Substitutions in an antibody Fv against a Methanobacterium DUF2769 domain-containing protein

The target is a DUF2769 domain-containing protein from Methanobacterium: MDKFEEALENVNSMAADERDKAIQNYKDSCICHTCASYTECSKDANEKLFCVTGKSNNCITELKGCECPACPLARSLDVGIVHNAYCLNGSEMEQR

The starting Fv, numbered sequentially along each chain, is: VH: QVQLVQSGAEVKKPGASVKVSCKASGYTFTSYFMNWMRQAPGQGLEWMGWIYAGSGVTTYADKFQGRVTFTLDTSISTAYMELSRLRSDDTAVYYCARGDHRLGLALDYWGQGTLVTVSS VL: DVVMTQSPLSLPVTLGQPASISCRSSQSLVVGEGKTFLHWYLQKPGQSPQLLIYLASNRFSGVPDRFSGSGSGTDFTLKISRVEAEDVGVYYCMQTYLSPPTFGQGTKLEIK

Here is the predicted structure of the unmutated complex.
Amino acid sequence: MDKFEEALENVNSMAADERDKAIQNYKDSCICHTCASYTECSKDANEKLFCVTGKSNNCITELKGCECPACPLARSLDVGIVHNAYCLNGSEMEQR
Amino acid sequence: QVQLVQSGAEVKKPGASVKVSCKASGYTFTSYFMNWMRQAPGQGLEWMGWIYAGSGVTTYADKFQGRVTFTLDTSISTAYMELSRLRSDDTAVYYCARGDHRLGLALDYWGQGTLVTVSS
Amino acid sequence: DVVMTQSPLSLPVTLGQPASISCRSSQSLVVGEGKTFLHWYLQKPGQSPQLLIYLASNRFSGVPDRFSGSGSGTDFTLKISRVEAEDVGVYYCMQTYLSPPTFGQGTKLEIK
């Protein structure tokens, strides 16, 4: 089990309120909002952490650039290189 | 003005531990990686690992796995590197450096280095 | 681990002449058609390393325009168009594409 899978398993094993807080902490570390593909729709919906959550819910429909390969959160968990563009292609687990 | 200031030189005996600090200023500490490198006398640079200051998640180079620990005190924007079970071939200058995701994780600012001498 | 191989390891240069340093990686450092995770540093005598070039070809802030980087895939070059006395030191390439990040062995530039 790699670092990304371990992080997911840890989050998924938490009680609901602990899990929501952990997810928000990950979102706070996320740089998706700096990406050229990120939209006002995404901002208003607080869409982030696509490497975990998967495709944008119809707020991002066109790839105008990708910051995943340089994302600190993704790279700290050893993802973002082989799979990327999570907002359009699905989560890390979905792309595996 | 991004600045990384490291703790002073240390002299240690084999078997001891050393803890080097790296105090950051001039930027949002929790948004960047902190990397640790070492350089033995007359030798090249060796990457020891990194810690993402936003999450505390660490990666250690295999050579140091089990002997090195990176920690943070985010209230004072400081990173720490502790190396245990020191040997004479651990004598080196130890550097911290900021990993900048905007630059593809290049090491854009470096500390001044901390000489650790291990001798009996 | 990705092995970074520099050549030459020692580079004596006449002041005012160009210099070129090669770095070769054991694996491609390009994500698709995107960024190339290759960086160059200079360590002047008695100093900490300093960033010169990031992502293969971008000069870091304050770096003179006589420094340029090029290459993609596995072969990379750092060029100095006109060597000055302050350019003396050891040059390192570094990859951040795969964990662990790795450095080349260094190239010592000296004025002859």
């Amino acid at each position: 089990m790699d670092k990304f899978e371990e992080a997911l398993e840890n989050v998924n094993s938490m009680a609901a309120d602990e899990r929501d807080k952990a997810i928000q902490n990950y979102k706070d570390s996320c740089i998706c909002h700096t990406c050229a593909s990120y939209t006002e729709c995404s901002k208003d919906a607080n869409e982030k952490l696509f490497c975990v959550t998967g495709k944008s819910n119809n707020c991002i429909t066109e790839l105008k650039g990708c910051e995943c390969p340089a994302c600190p959160l993704a790279r700290s968990l050893d993802v973002g290189i082989v799979h990327n563009a999570y907002c359009l292609n699905g989560s890390e687990m979905e792309q595996r | 003005q991004v600045q990384l200031v490291q703790s002073g030189a240390e002299v240690k005996k084999p078997g001891a531990s050393v803890k080097v600090s790296c105090k950051a200023s001039g930027y949002t500490f929790t948004s960047y990686f902190m990397n640790w490198m070492r350089q033995a006398p007359g030798q090249g640079l060796e990457w020891m690992g990194w810690i993402y200051a936003g999450s505390g998640v660490t990666t250690y180079a295999d050579k140091f796995q089990g002997r090195v620990t990176f920690t943070l005190d985010t209230s004072i924007s400081t990173a720490y590197m502790e190396l245990s079970r020191l040997r004479s071939d651990d004598t080196a200058v130890y550097y911290c450096a900021r990993g900048d995701h905007r630059l593809g994780l290049a090491l854009d600012y470096w500390g001044q280095g901390t000489l650790v001498t291990v001798s009996s | 681990d990705v092995v970074m191989t520099q050549s030459p390891l020692s580079l004596p240069v006449t002041l005012g002449q160009p210099a070129s340093i090669s770095c070769r990686s054991s694996q491609s450092l390009v994500v698709g058609e995107g960024k190339t995770f290759l960086h160059w540093y200079l360590q002047k005598p008695g100093q900490s390393p300093q960033l010169l070039i990031y992502l293969a070809s971008n000069r870091f802030s304050g770096v003179p325009d006589r420094f340029s980087g090029s290459g993609s895939g596995t072969d990379f070059t750092l060029k100095i168009s006109r060597v000055e006395a302050e350019d003396v030191g050891v040059y390192y390439c570094m990859q951040t594409y795969l964990s662990p990040p790795t450095f080349g062995q260094g190239t010592k530039l000296e004025i002859k």

Every structure and binding effect described here is a computational prediction, with no experimental measurement behind it.

1. Heavy L105->Y is predicted to bind far worse than the starting design, which remains the reference. The leucine sits in CDR-H3 and rests against target R75, whereas the tyrosine variant cannot be placed on the target with confidence. Arginine has a long aliphatic stem that makes a good partner for leucine, and a rigid phenol ring may simply not fit in the same space.

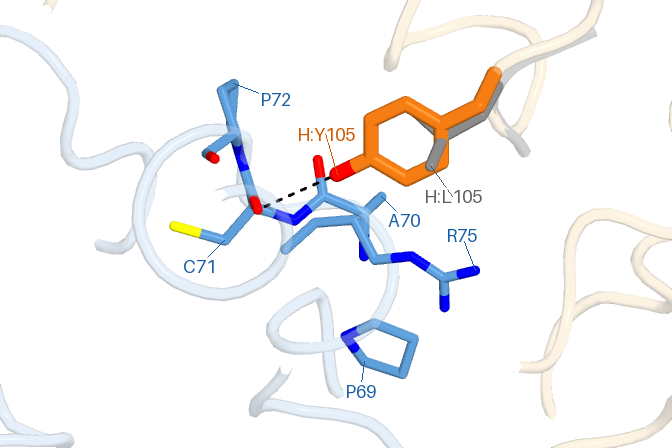
Heavy L105->Y near target A70, P72 and R75, with the old side chain in gray, the new one in orange and target residues in blue. These views use one predicted model apiece and draw its polar contacts as dashes; the discussion ignores those that don't recur across predictions.

2. Heavy G54->S/light F37->D comes out far behind in the prediction. In the reference, heavy G54 in CDR-H2 only grazes target S29, while light F37 in CDR-L1 lies against target P69. The variant has no reliable binding mode. Trading an aromatic ring for a carboxylate beside a nonpolar proline is a plausible cause, but the serine may contribute too.

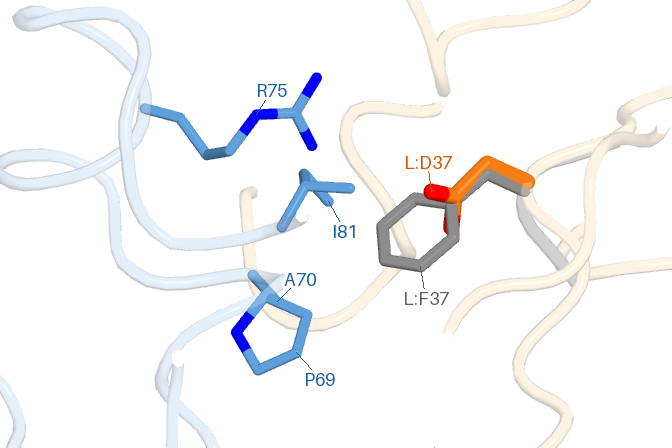
Light F37->D, overlaid on the reference pose, with target P69, A70, R75 and I81.

3. Heavy Y52->K/S55->R is strongly disfavored by the calculation. Both positions are in CDR-H2, where the tyrosine spreads across target S29, P72 and S76 and the serine just reaches target S76. No convincing complex emerges for the variant. Two flexible, positively charged side chains probably make a poor replacement for a broad ring and its small neighbor, although their effects cannot be separated.

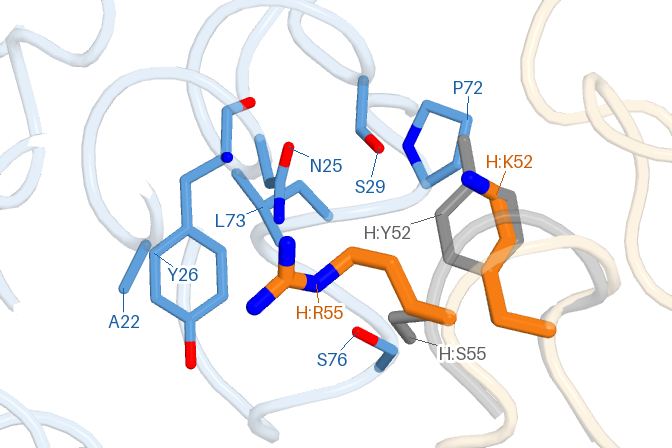
Heavy Y52->K/S55->R, overlaid on the reference pose, near target S29, P72, L73 and S76.

4. Light E33->Q/Y97->E is predicted to bind better and becomes the reference. In CDR-L1, light E33 has no consistent partner, but the glutamine touches target C66 and hydrogen-bonds to target N84. In CDR-L3, light Y97 has a backbone hydrogen bond to target R75 and leans on target I81; the glutamate only brushes them. Heavy H101 and L105 also gain contact with target A70. The amide looks like the useful change, since it can donate a hydrogen bond and removes a negative charge near target E67, but neither substitution is tested alone.

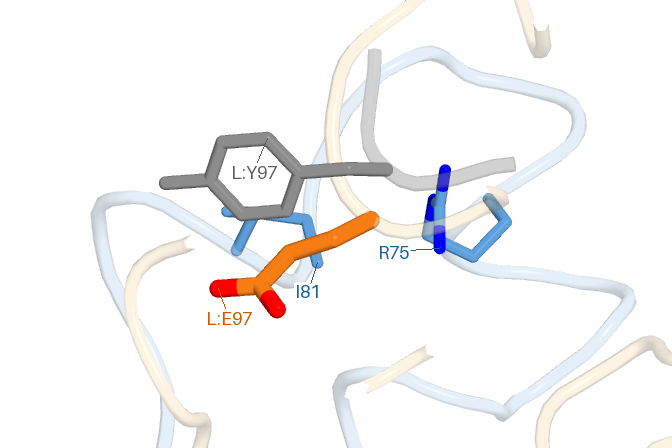
Light Y97->E beside target R75 and I81.

5. Heavy Y52->W/H101->V falls far behind the new reference in the prediction. Heavy Y52 now hydrogen-bonds to the backbone of target S29 and covers target P72 and L73, while heavy H101 in CDR-H3 meets target I31, A70 and P72. The variant's placement is uncertain. Tryptophan lacks the hydroxyl and valine lacks histidine's reach, so either could disturb the fit around target P72.

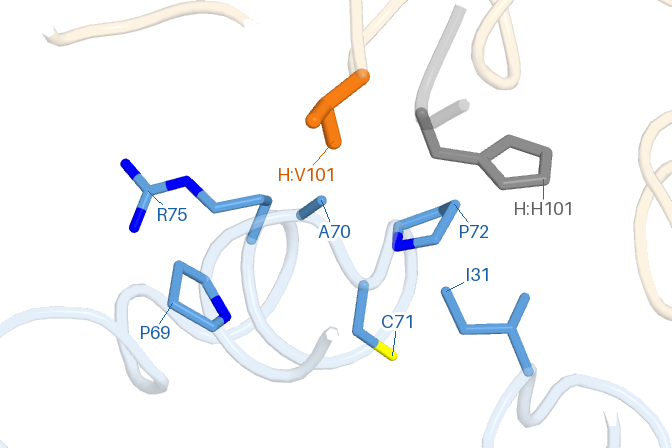
Heavy H101->V near target I31, A70 and P72.

6. Heavy L105->Q is predicted to bind much worse. The leucine contacts target A70 and R75 in the reference, and with glutamine the Fv finds no well-defined position. A polar amide is costly to bury against an alanine methyl group. Together with the tyrosine result, this suggests that the site needs both moderate size and nonpolar character.

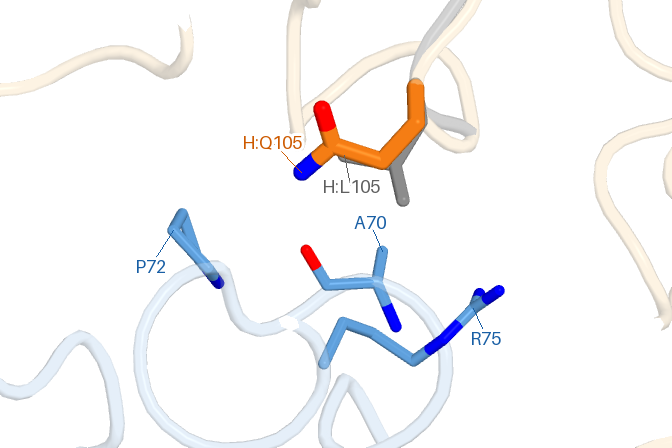
Heavy L105->Q, overlaid on the reference pose, with target A70, P72 and R75.

7. Heavy Y52->K/light E97->R is disfavored by a wide margin in the calculation. There is no dependable complex to inspect, but lysine again removes the ring that covers target P72 and L73, along with its hydroxyl. Light E97 makes only glancing contact with target R75 and I81, and an arginine there might be repelled by target R75. Either change could account for the loss.

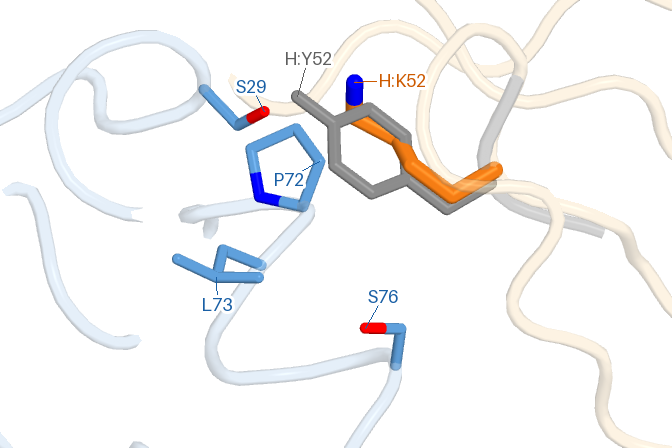
Heavy Y52->K, overlaid on the reference pose, with target S29, P72, L73 and S76.

8. Heavy F33->W/light F37->M comes out behind in the prediction. Heavy F33 in CDR-H1 touches target P72, R75 and S76, of which tryptophan keeps only P72. The light-chain methionine holds on to target P69 but gives up A70. Farther away, heavy Y52 loses target L73, and heavy T58 and T59 lose their hydrogen bonds to target K3, although heavy H101 gains one to target T34. The bulkier indole may be nudging CDR-H2 off the surface, but the methionine could share responsibility.

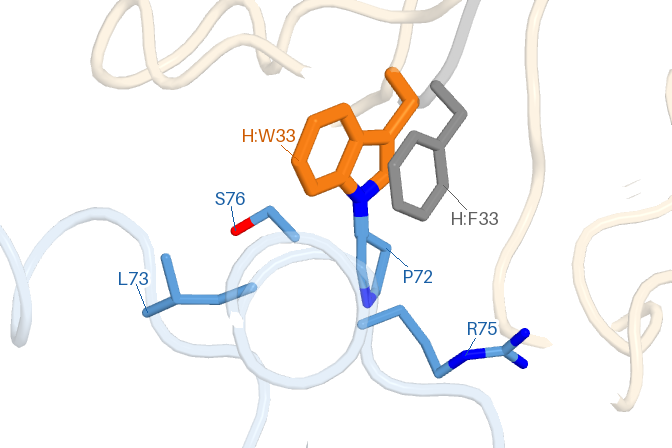
Heavy F33->W with target P72, L73, R75 and S76.

9. Light S99->Y is predicted to bind far worse. This CDR-L3 serine only skims target D78, yet the tyrosine variant yields no trustworthy arrangement of the complex. Such a faint contact does not explain so large an effect. There may be too little room here for a ring.

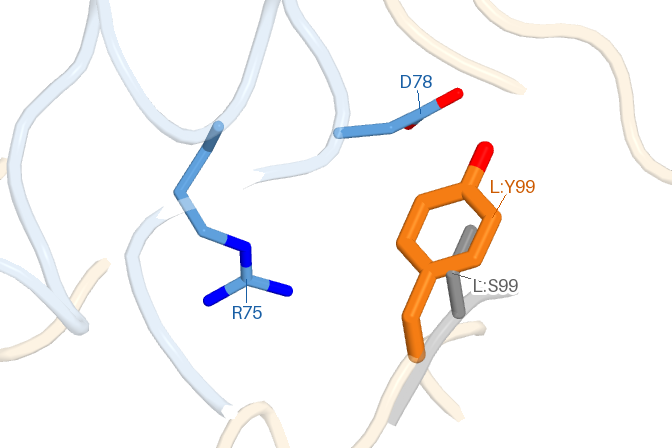
Light S99->Y beside target R75 and D78.

10. The calculation strongly disfavors heavy Y52->M/G54->Y. Methionine cannot reproduce the tyrosine's hydrogen bond to the backbone of target S29, or offer a flat face to target P72 and L73. The new tyrosine adds considerable bulk where glycine just reaches target S29. The variant cannot be positioned reliably, so moving the aromatic ring two places along the loop does not appear to preserve its role.

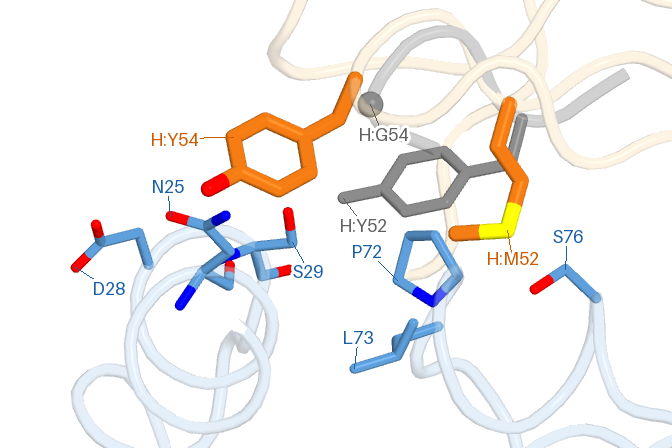
Heavy Y52->M/G54->Y, overlaid on the reference pose, near target D28, S29, P72 and L73.

11. Heavy F33->M comes out ahead in the prediction and is carried into the reference. Methionine keeps the contacts with target P72 and S76 and lets go of R75, while heavy T59 gains a hydrogen bond to the backbone of target S76. A slimmer, flexible hydrophobic side chain may let the adjacent CDR-H2 settle more comfortably. That would also fit the CDR-H2 contacts lost by the tryptophan-containing variant in trial 8.

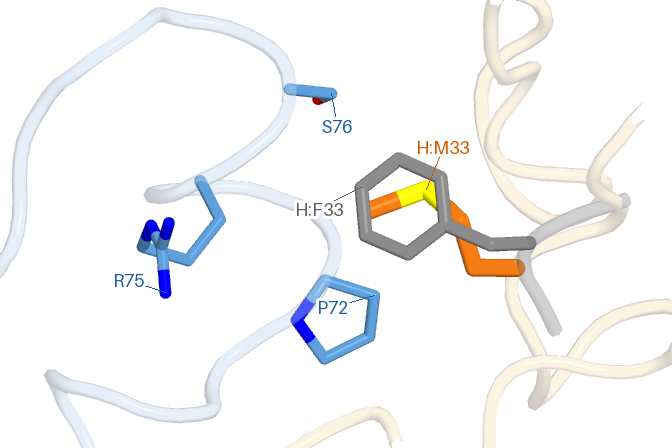
Heavy F33->M with target P72, R75 and S76.

12. Heavy G54->I/L105->V is predicted to bind much worse, and its binding mode is unresolved. Valine is nonpolar but shorter than leucine, and may not span target A70 and R75. Isoleucine puts a branched side chain where glycine lies close to target S29, and could also restrict the loop's backbone. The pair does not reveal which matters more.

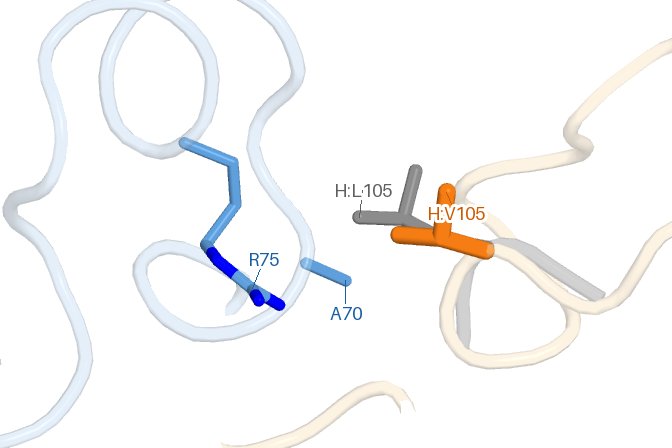
Heavy L105->V beside target A70 and R75.

13. Heavy T59->S comes out about level in the prediction, so the reference keeps threonine. At this CDR-H2 position, both residues hydrogen-bond to target K3 and to the backbone of target S76. The hydroxyl seems to do the work, with little contribution from the methyl group.

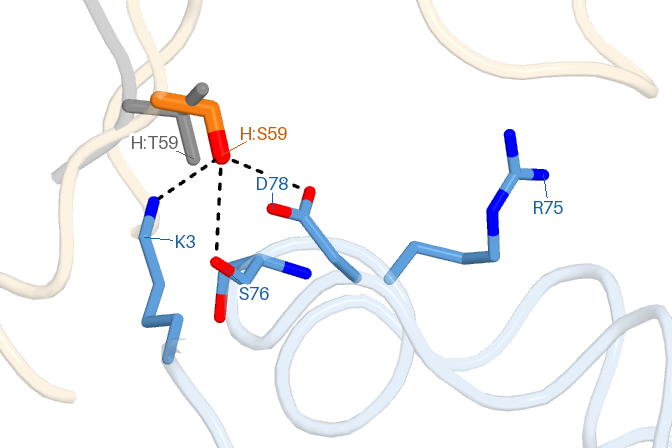
Heavy T59->S with target K3, R75, S76 and D78.

14. Heavy V57->I/light G32->S is favored by the calculation, and both substitutions enter the reference. In CDR-H2, isoleucine lies against target S76 and L77 just as valine does. In CDR-L1, serine adds a hydrogen bond to target N84 where glycine has no lasting contact. Meanwhile, heavy M33 and T59 lose their interactions with target S76, which suggests that the hydrogen bond gained in trial 11 is dispensable. The gain could come from fuller hydrophobic packing, from the added hold on target N84, or from both.

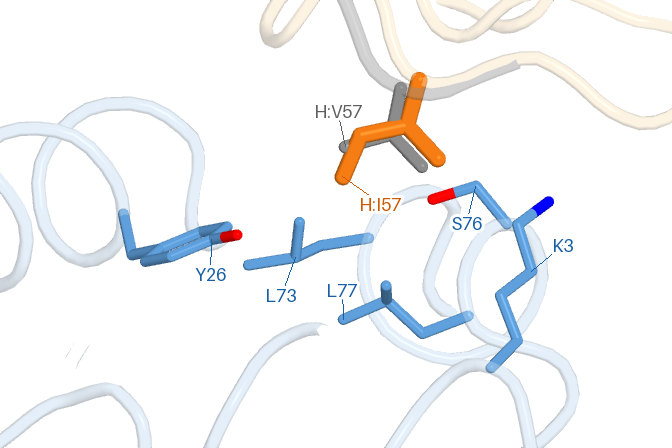
Heavy V57->I near target Y26, L73, S76 and L77.

15. Heavy G54->D is predicted to bind worse, and the glycine stays. Aspartate turns a marginal contact with target S29 into close packing and a hydrogen bond, and heavy M33 picks up target R75 and S76. The contacts therefore do not explain the result. Partly burying a charge, or losing a backbone shape that suits glycine, may cost more than they return. The backbone explanation would also fit the serine, tyrosine and isoleucine variants, although each of those carries another substitution.

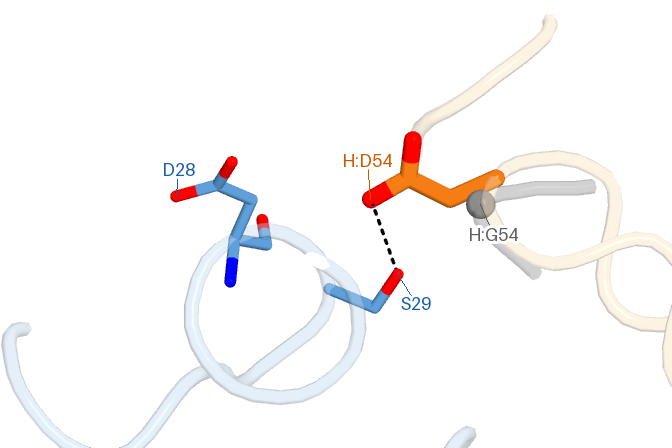
Heavy G54->D beside target D28 and S29.

The best design is the one from trial 14, which combines heavy F33->M/V57->I with light G32->S/E33->Q/Y97->E. It is predicted to bind far better than the starting Fv, and its interface is modelled with confidence.

Its sequence is: VH: QVQLVQSGAEVKKPGASVKVSCKASGYTFTSYMMNWMRQAPGQGLEWMGWIYAGSGITTYADKFQGRVTFTLDTSISTAYMELSRLRSDDTAVYYCARGDHRLGLALDYWGQGTLVTVSS VL: DVVMTQSPLSLPVTLGQPASISCRSSQSLVVSQGKTFLHWYLQKPGQSPQLLIYLASNRFSGVPDRFSGSGSGTDFTLKISRVEAEDVGVYYCMQTELSPPTFGQGTKLEIK

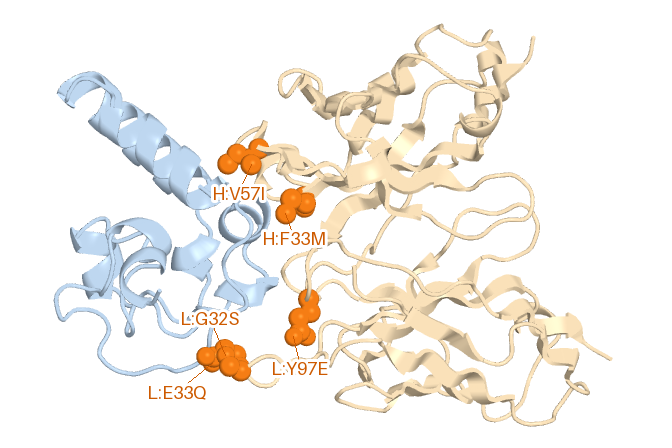
The whole final complex, with the target in pale blue, the Fv in pale orange and side chains that differ from the start as orange spheres.

The predictions favor a binder that fits closely over the helical stretch from target P69 to L77, mostly with nonpolar and aromatic side chains. Heavy M33, Y52 and H101 surround target P72, heavy W50 and L105 lie against target R75, and heavy I57 covers target S76 and L77. Light V31 and F37 meet target P69. The clearest preferences, each supported by single substitutions, are leucine over tyrosine or glutamine at heavy 105 and methionine over phenylalanine at heavy 33. Keeping the rings at heavy 52, heavy 101 and light 37 also appears favorable, though that evidence comes only from paired changes.

Around this core, the favored design makes polar contacts. Light S32 and Q33 offer neutral hydrogen-bonding groups to target N84, and light K35 forms a salt bridge with target E67. Target K3 is held by the backbone of heavy T58 and by a small hydroxyl side chain at heavy 59, either threonine or serine. In the final model, the backbones of light T96 and E97 both hydrogen-bond to target R75, and light E97 rests against target I81, so those contacts do not require the original tyrosine.

The predictions argue against added bulk at light 99, against replacing the glycine at heavy 54 and, less directly, against putting charges where aromatic rings cover the target's prolines. They favor modest adjustments to hydrophobic shape and neutral hydrogen-bonding side chains in CDR-L1, with the rest of the core left intact.